Q: A phenylalanine on one of the target's helices faces this nanobody. What surrounds it? The target is a solute-binding protein family 5 domain-containing protein from Xanthobacter autotrophicus.

Target sequence: MVQFEAHHQRLSREAPASSQGRVSEAKASGFAERAVEGVRVLTLRRDVTWTDGVQTAAIDALLIGPDASFSVVSDADDPADAQADFAQFLPRLIDLVLQTR

Starting nanobody: EVQLQASGGGLVQAGGSLRLSCAASGRISRNAIMAWFRQAPGKEREFVTAISLGGGKTSYTDSVKGRFTISRDNAKNTVYLEMNSLKPEDTAVYYCATALIYSWELAKREGLYDYWGQGTQVTVSS

A: That is target Phe89, numbering each chain sequentially rather than by an antibody scheme. Ile101, Asp114 and Tyr115 of the binder's CDR3 loop rest against it, while binder Tyr102 pairs backbone to backbone with Val73 on a target strand. From CDR1, Arg27 and Arg30 form salt bridges with target aspartates. All structures and effects here are a model's predictions, plausible but unverified by experiment.

Q: With that design as the template, what comes of arginine 30 to glycine plus glycine 111 to arginine?

A: Predicted affinity is lower. Arg111 gains a salt bridge to target Asp95 and contacts with target Arg92 and Leu96, but position 30 gives up its bridge to target Asp77. Either mutation could be responsible.

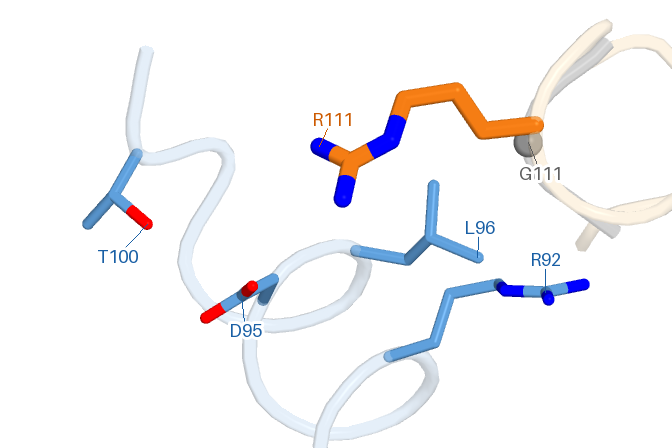
Glycine 111 to arginine near target Arg92, Asp95 and Leu96, with the old side chain gray, the new one orange and target residues blue. The close-ups each come from a single predicted structure, whose polar contacts are dashed; the description keeps to bonds found in a majority of the models.

Q: And glycine 111 to aspartate, alone?

A: Predicted binding is reduced. Glycine only grazes target Arg92 and Leu96, whereas aspartate lies against Leu96. A charge beside that hydrophobic side chain may be costly, or the loop may prefer glycine's flexibility.

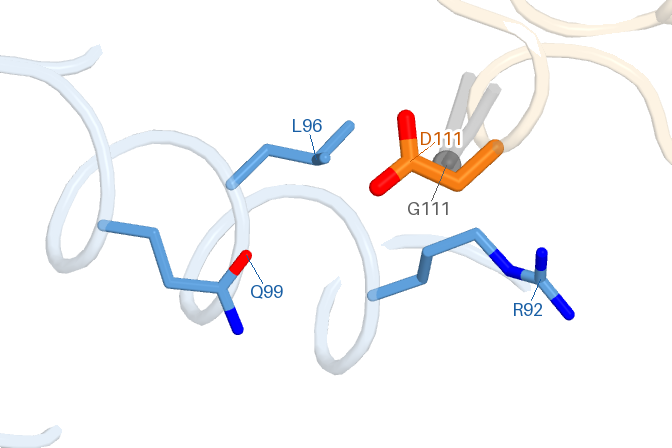
Glycine 111 to aspartate, with target Arg92, Leu96 and Gln99.

Q: What about serine 103 to valine?

A: The predicted effect is positive, and this mutant becomes the template. Serine's hydrogen bond to the backbone of target Ser71 goes, but valine keeps the contact with target Val72 and adds Phe70. Covering those nonpolar side chains seems worth more than the bond.

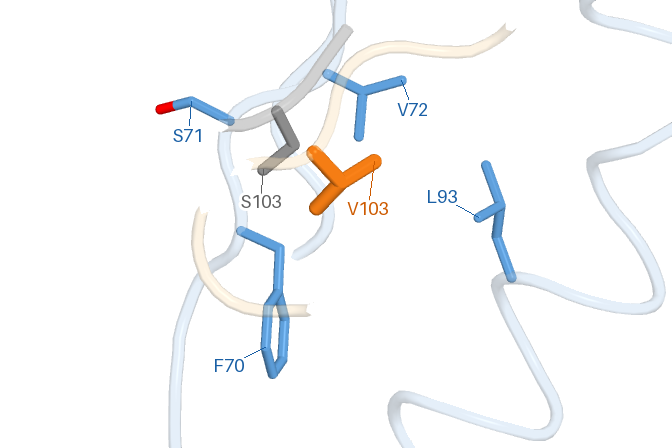
Serine 103 to valine, with target Phe70, Ser71 and Val72.

Q: How does arginine 27 to lysine fare?

A: It lowers predicted affinity. Arginine lies along target Asp81 and forms a salt bridge with Asp85; lysine bridges to both but loses the packing. Arginine's broad, flat tip may offer something beyond charge.

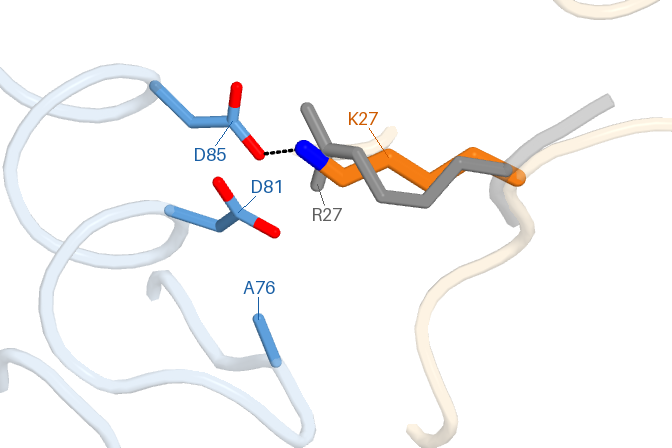
Arginine 27 to lysine beside target Asp81 and Asp85.

Q: Suppose we combine asparagine 31 to arginine with arginine 109 to phenylalanine.

A: The predicted effect is negative. Position 31 loses its hydrogen bond to target Asp75 and, though it touches target Val73, brings a positive charge near target Arg46. Position 109 loses its hydrogen bond to target Gln99 and finds no lasting replacement. Both mutations may contribute.

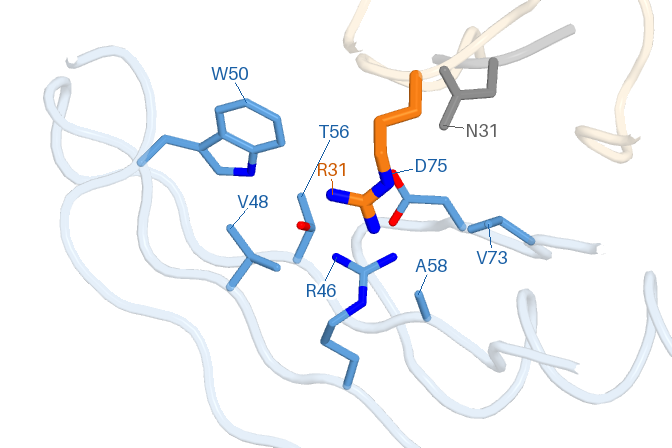
Asparagine 31 to arginine among target Arg46, Val73 and Asp75.

Q: What does tyrosine 113 to tryptophan do?

A: Predicted binding is greatly reduced. Direct contacts hardly explain it, since tyrosine only brushes target Arg92 and tryptophan has no stable partner. Elsewhere, CDR3 loses contacts with target Val73, Leu96 and Gln99, so the larger ring may displace the loop.

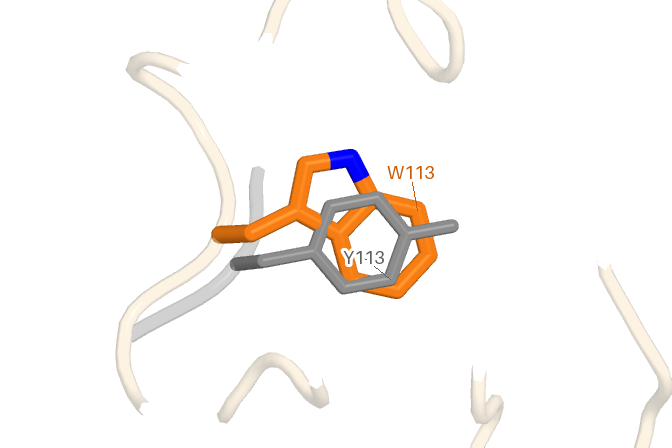
Tyrosine 113 to tryptophan, with the old binder overlaid on the new pose and no target residue near enough to draw.

Q: And isoleucine 101 to phenylalanine together with valine 103 to phenylalanine?

A: Predicted affinity is far lower. In the template, Ile101 meets target Ser74, Asp85 and Phe89, and Val103 meets target Phe70 and Val72. The mutant cannot be placed reliably, so crowding by the two rings is only a guess.

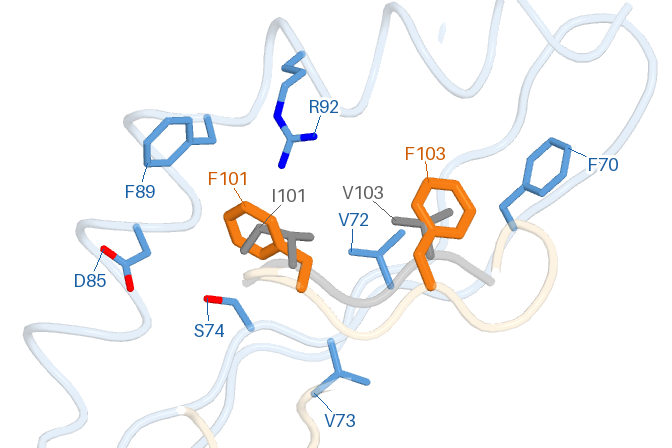
Isoleucine 101 and valine 103, each to phenylalanine, with target Phe70, Val72 and Phe89.

Q: What follows from serine 29 to valine with asparagine 31 to aspartate?

A: The pair reduces predicted binding. Position 29 stays at the fringe of target Asp75, while position 31 loses its hydrogen bond and close packing there. Repulsion between the aspartates is plausible, though the valine's share is unknown.

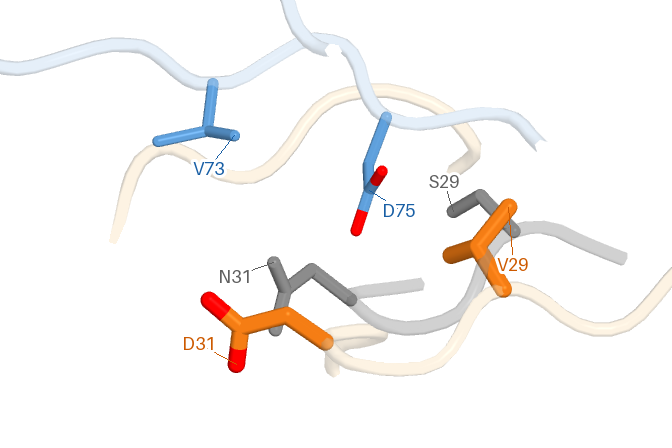
Serine 29 to valine and asparagine 31 to aspartate, near target Val73 and Asp75.

Q: How about serine 29 to glycine?

A: Predicted binding is essentially unchanged, and the template keeps serine. Both residues merely skim target Asp75, which suggests the hydroxyl contributes little.

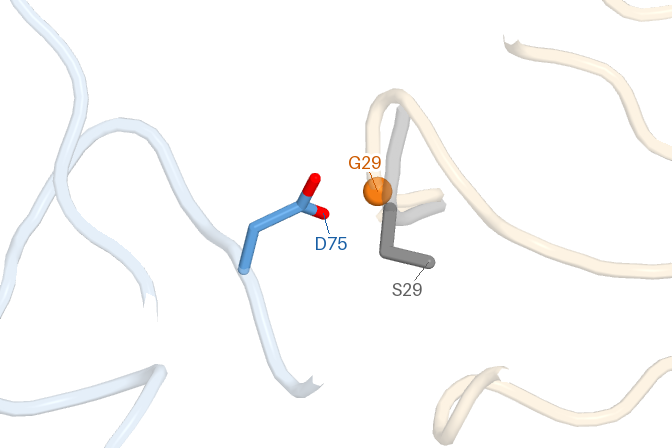
Serine 29 to glycine beside target Asp75.

Q: What happens with alanine 99 to leucine and leucine 100 to glutamine?

A: Predicted affinity is higher, and both mutations enter the template. Leu99 reaches target Phe89, where alanine has no lasting contact, while position 100 remains marginal to the interface. Extra hydrophobic cover for the ring is a reasonable explanation, but neither mutation is tested alone.

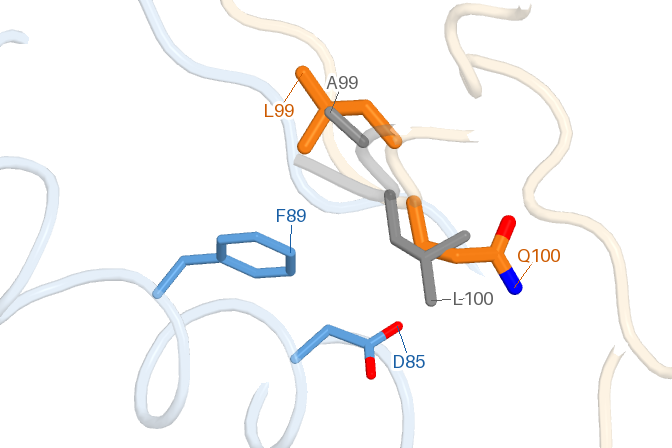
Alanine 99 to leucine and leucine 100 to glutamine, with target Asp85 and Phe89.

Q: And glutamate 105 to arginine alongside aspartate 114 to glycine?

A: Together they have a negative predicted effect. Arg105 still rests on target Phe70 and adds a hydrogen bond to the backbone of target Ser69, but Gly114 forfeits the salt bridge to target Arg92. That loss may outweigh the gain, although the effects cannot be separated.

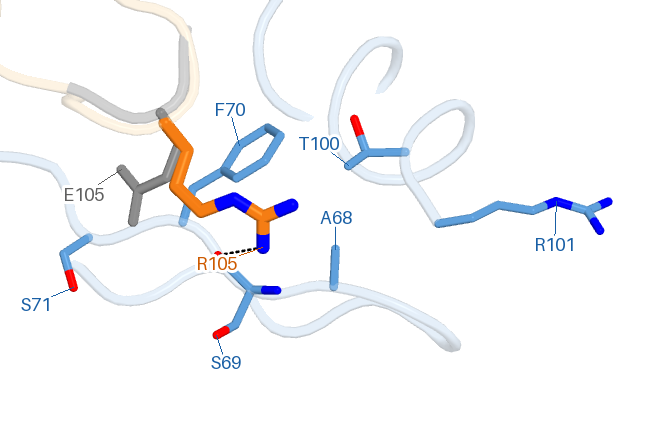
Glutamate 105 to arginine near target Ser69, Phe70 and Ser71.

Q: What does serine 29 to proline give?

A: Predicted binding is improved, so proline joins the template. It trades a hydrogen bond to the backbone of target Asp75 for packing against that residue. Binder Arg30 and Asn31 gain backbone hydrogen bonds to Asp75, though Arg30 loses its bridge to target Asp77. Proline's rigidity may hold CDR1 in a suitable shape, as serine and glycine would not.

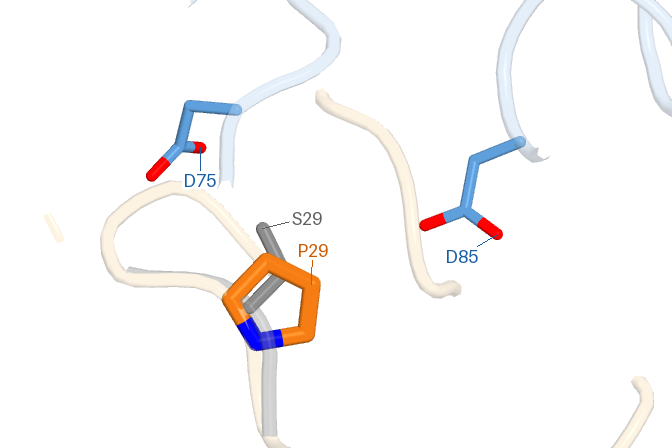
Serine 29 to proline, with target Asp75 and Asp85.

Q: How does isoleucine 101 to asparagine compare?

A: Its predicted affinity is much lower. Isoleucine fits against target Ser74, Asp85, Phe89 and Leu93. Asparagine hydrogen-bonds to Ser74 and still touches Phe89, but loses the others. A polar amide probably suits this partly hydrophobic spot poorly.

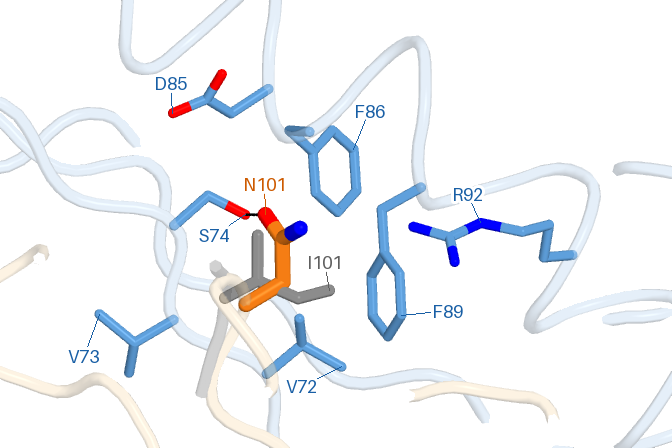
Isoleucine 101 to asparagine among target Ser74, Asp85 and Phe89.

Q: What about glutamine 100 to phenylalanine?

A: The predicted effect is strongly negative. The ring presses on target Asp85 and Phe89, which glutamine scarcely reaches, yet binder Pro29 and Arg30 lose their contacts with target Asp75. Bulk here may shift CDR1 out of place.

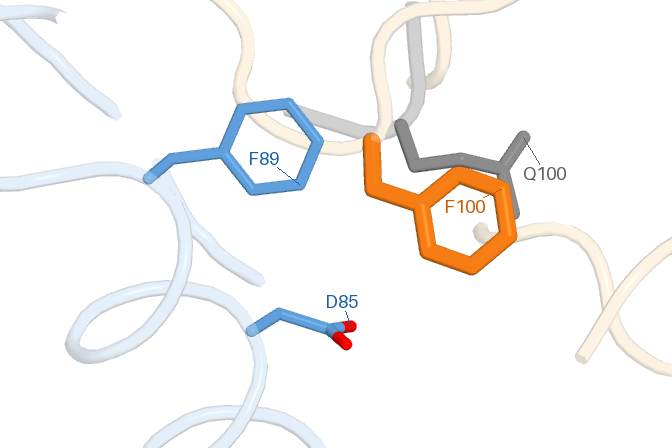
Glutamine 100 to phenylalanine beside target Asp85 and Phe89.

Q: And valine 103 to phenylalanine by itself?

A: Predicted binding is sharply reduced. The ring keeps valine's contacts with target Phe70 and Val72 and adds Leu93, but binder Arg27, Glu105 and Leu112 lose contacts with target Asp81, Ser71 and Phe89, respectively. It seems too large, which could also account for the earlier double phenylalanine mutant.

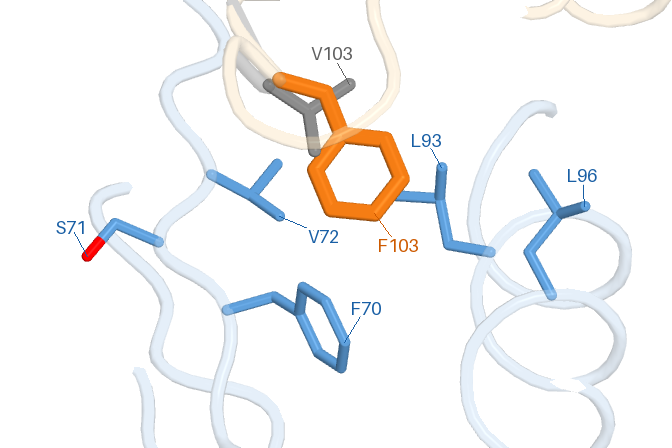
Valine 103 to phenylalanine, with target Phe70, Val72 and Leu93.

Q: What is the effect of tyrosine 102 to isoleucine?

A: Predicted affinity is far lower. Both residues pair with the backbone of target Val73 and lie against it, so local contacts do not explain the drop. Binder Pro29 and Arg30 lose contacts with target Asp75, and binder Asn31 with Val73, hinting that the tyrosine supports CDR1.

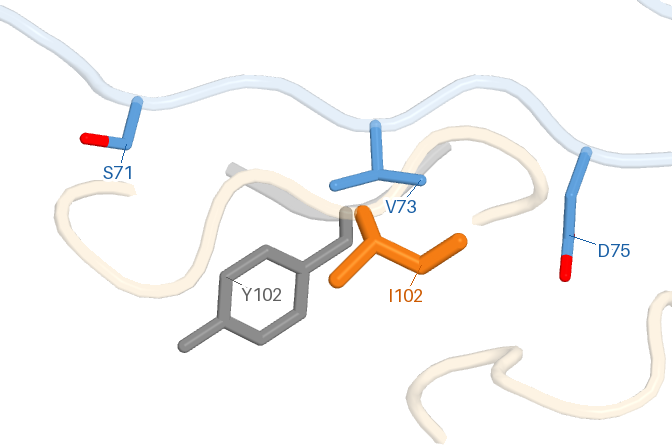
Tyrosine 102 to isoleucine along target Ser71, Val73 and Asp75.

Q: Which design comes out best overall?

A: The template carrying serine 29 to proline, alanine 99 to leucine, leucine 100 to glutamine and serine 103 to valine. Its predicted affinity is far higher than the starting design's, and its interface is modelled with confidence.

Its sequence: EVQLQASGGGLVQAGGSLRLSCAASGRIPRNAIMAWFRQAPGKEREFVTAISLGGGKTSYTDSVKGRFTISRDNAKNTVYLEMNSLKPEDTAVYYCATLQIYVWELAKREGLYDYWGQGTQVTVSS

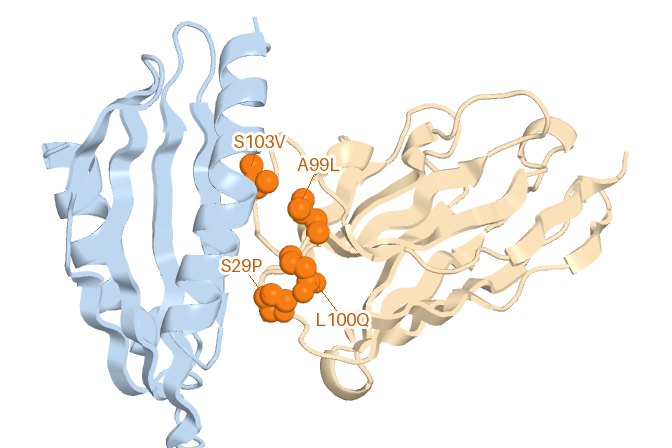
The whole final complex, target pale blue and binder pale orange, with side chains that differ from the start as orange spheres.

Q: So what does this target want from a binder?

A: The predictions favor moderately sized aliphatic side chains in CDR3: Val103 on target Phe70 and Val72, Ile101 on target Phe89 and Leu93, and Leu99, introduced with Gln100, on that same Phe89. Binder Tyr102 pairs with the target strand, and its side chain appears to matter too.

Around that core, they favor binder Arg27 against target Asp81 and Asp85, and a rigid binder Pro29 against target Asp75. Binder Asn31 bonding to Asp75 and binder Asp114 bridging to target Arg92 also look worth keeping, though that evidence comes from double mutants.

They disfavor phenylalanine at binder positions 100 and 103, tryptophan at 113, asparagine at 101 and probably any charge at 111. Added contacts at one residue can come with losses across the loops, so judge each mutation by the whole interface.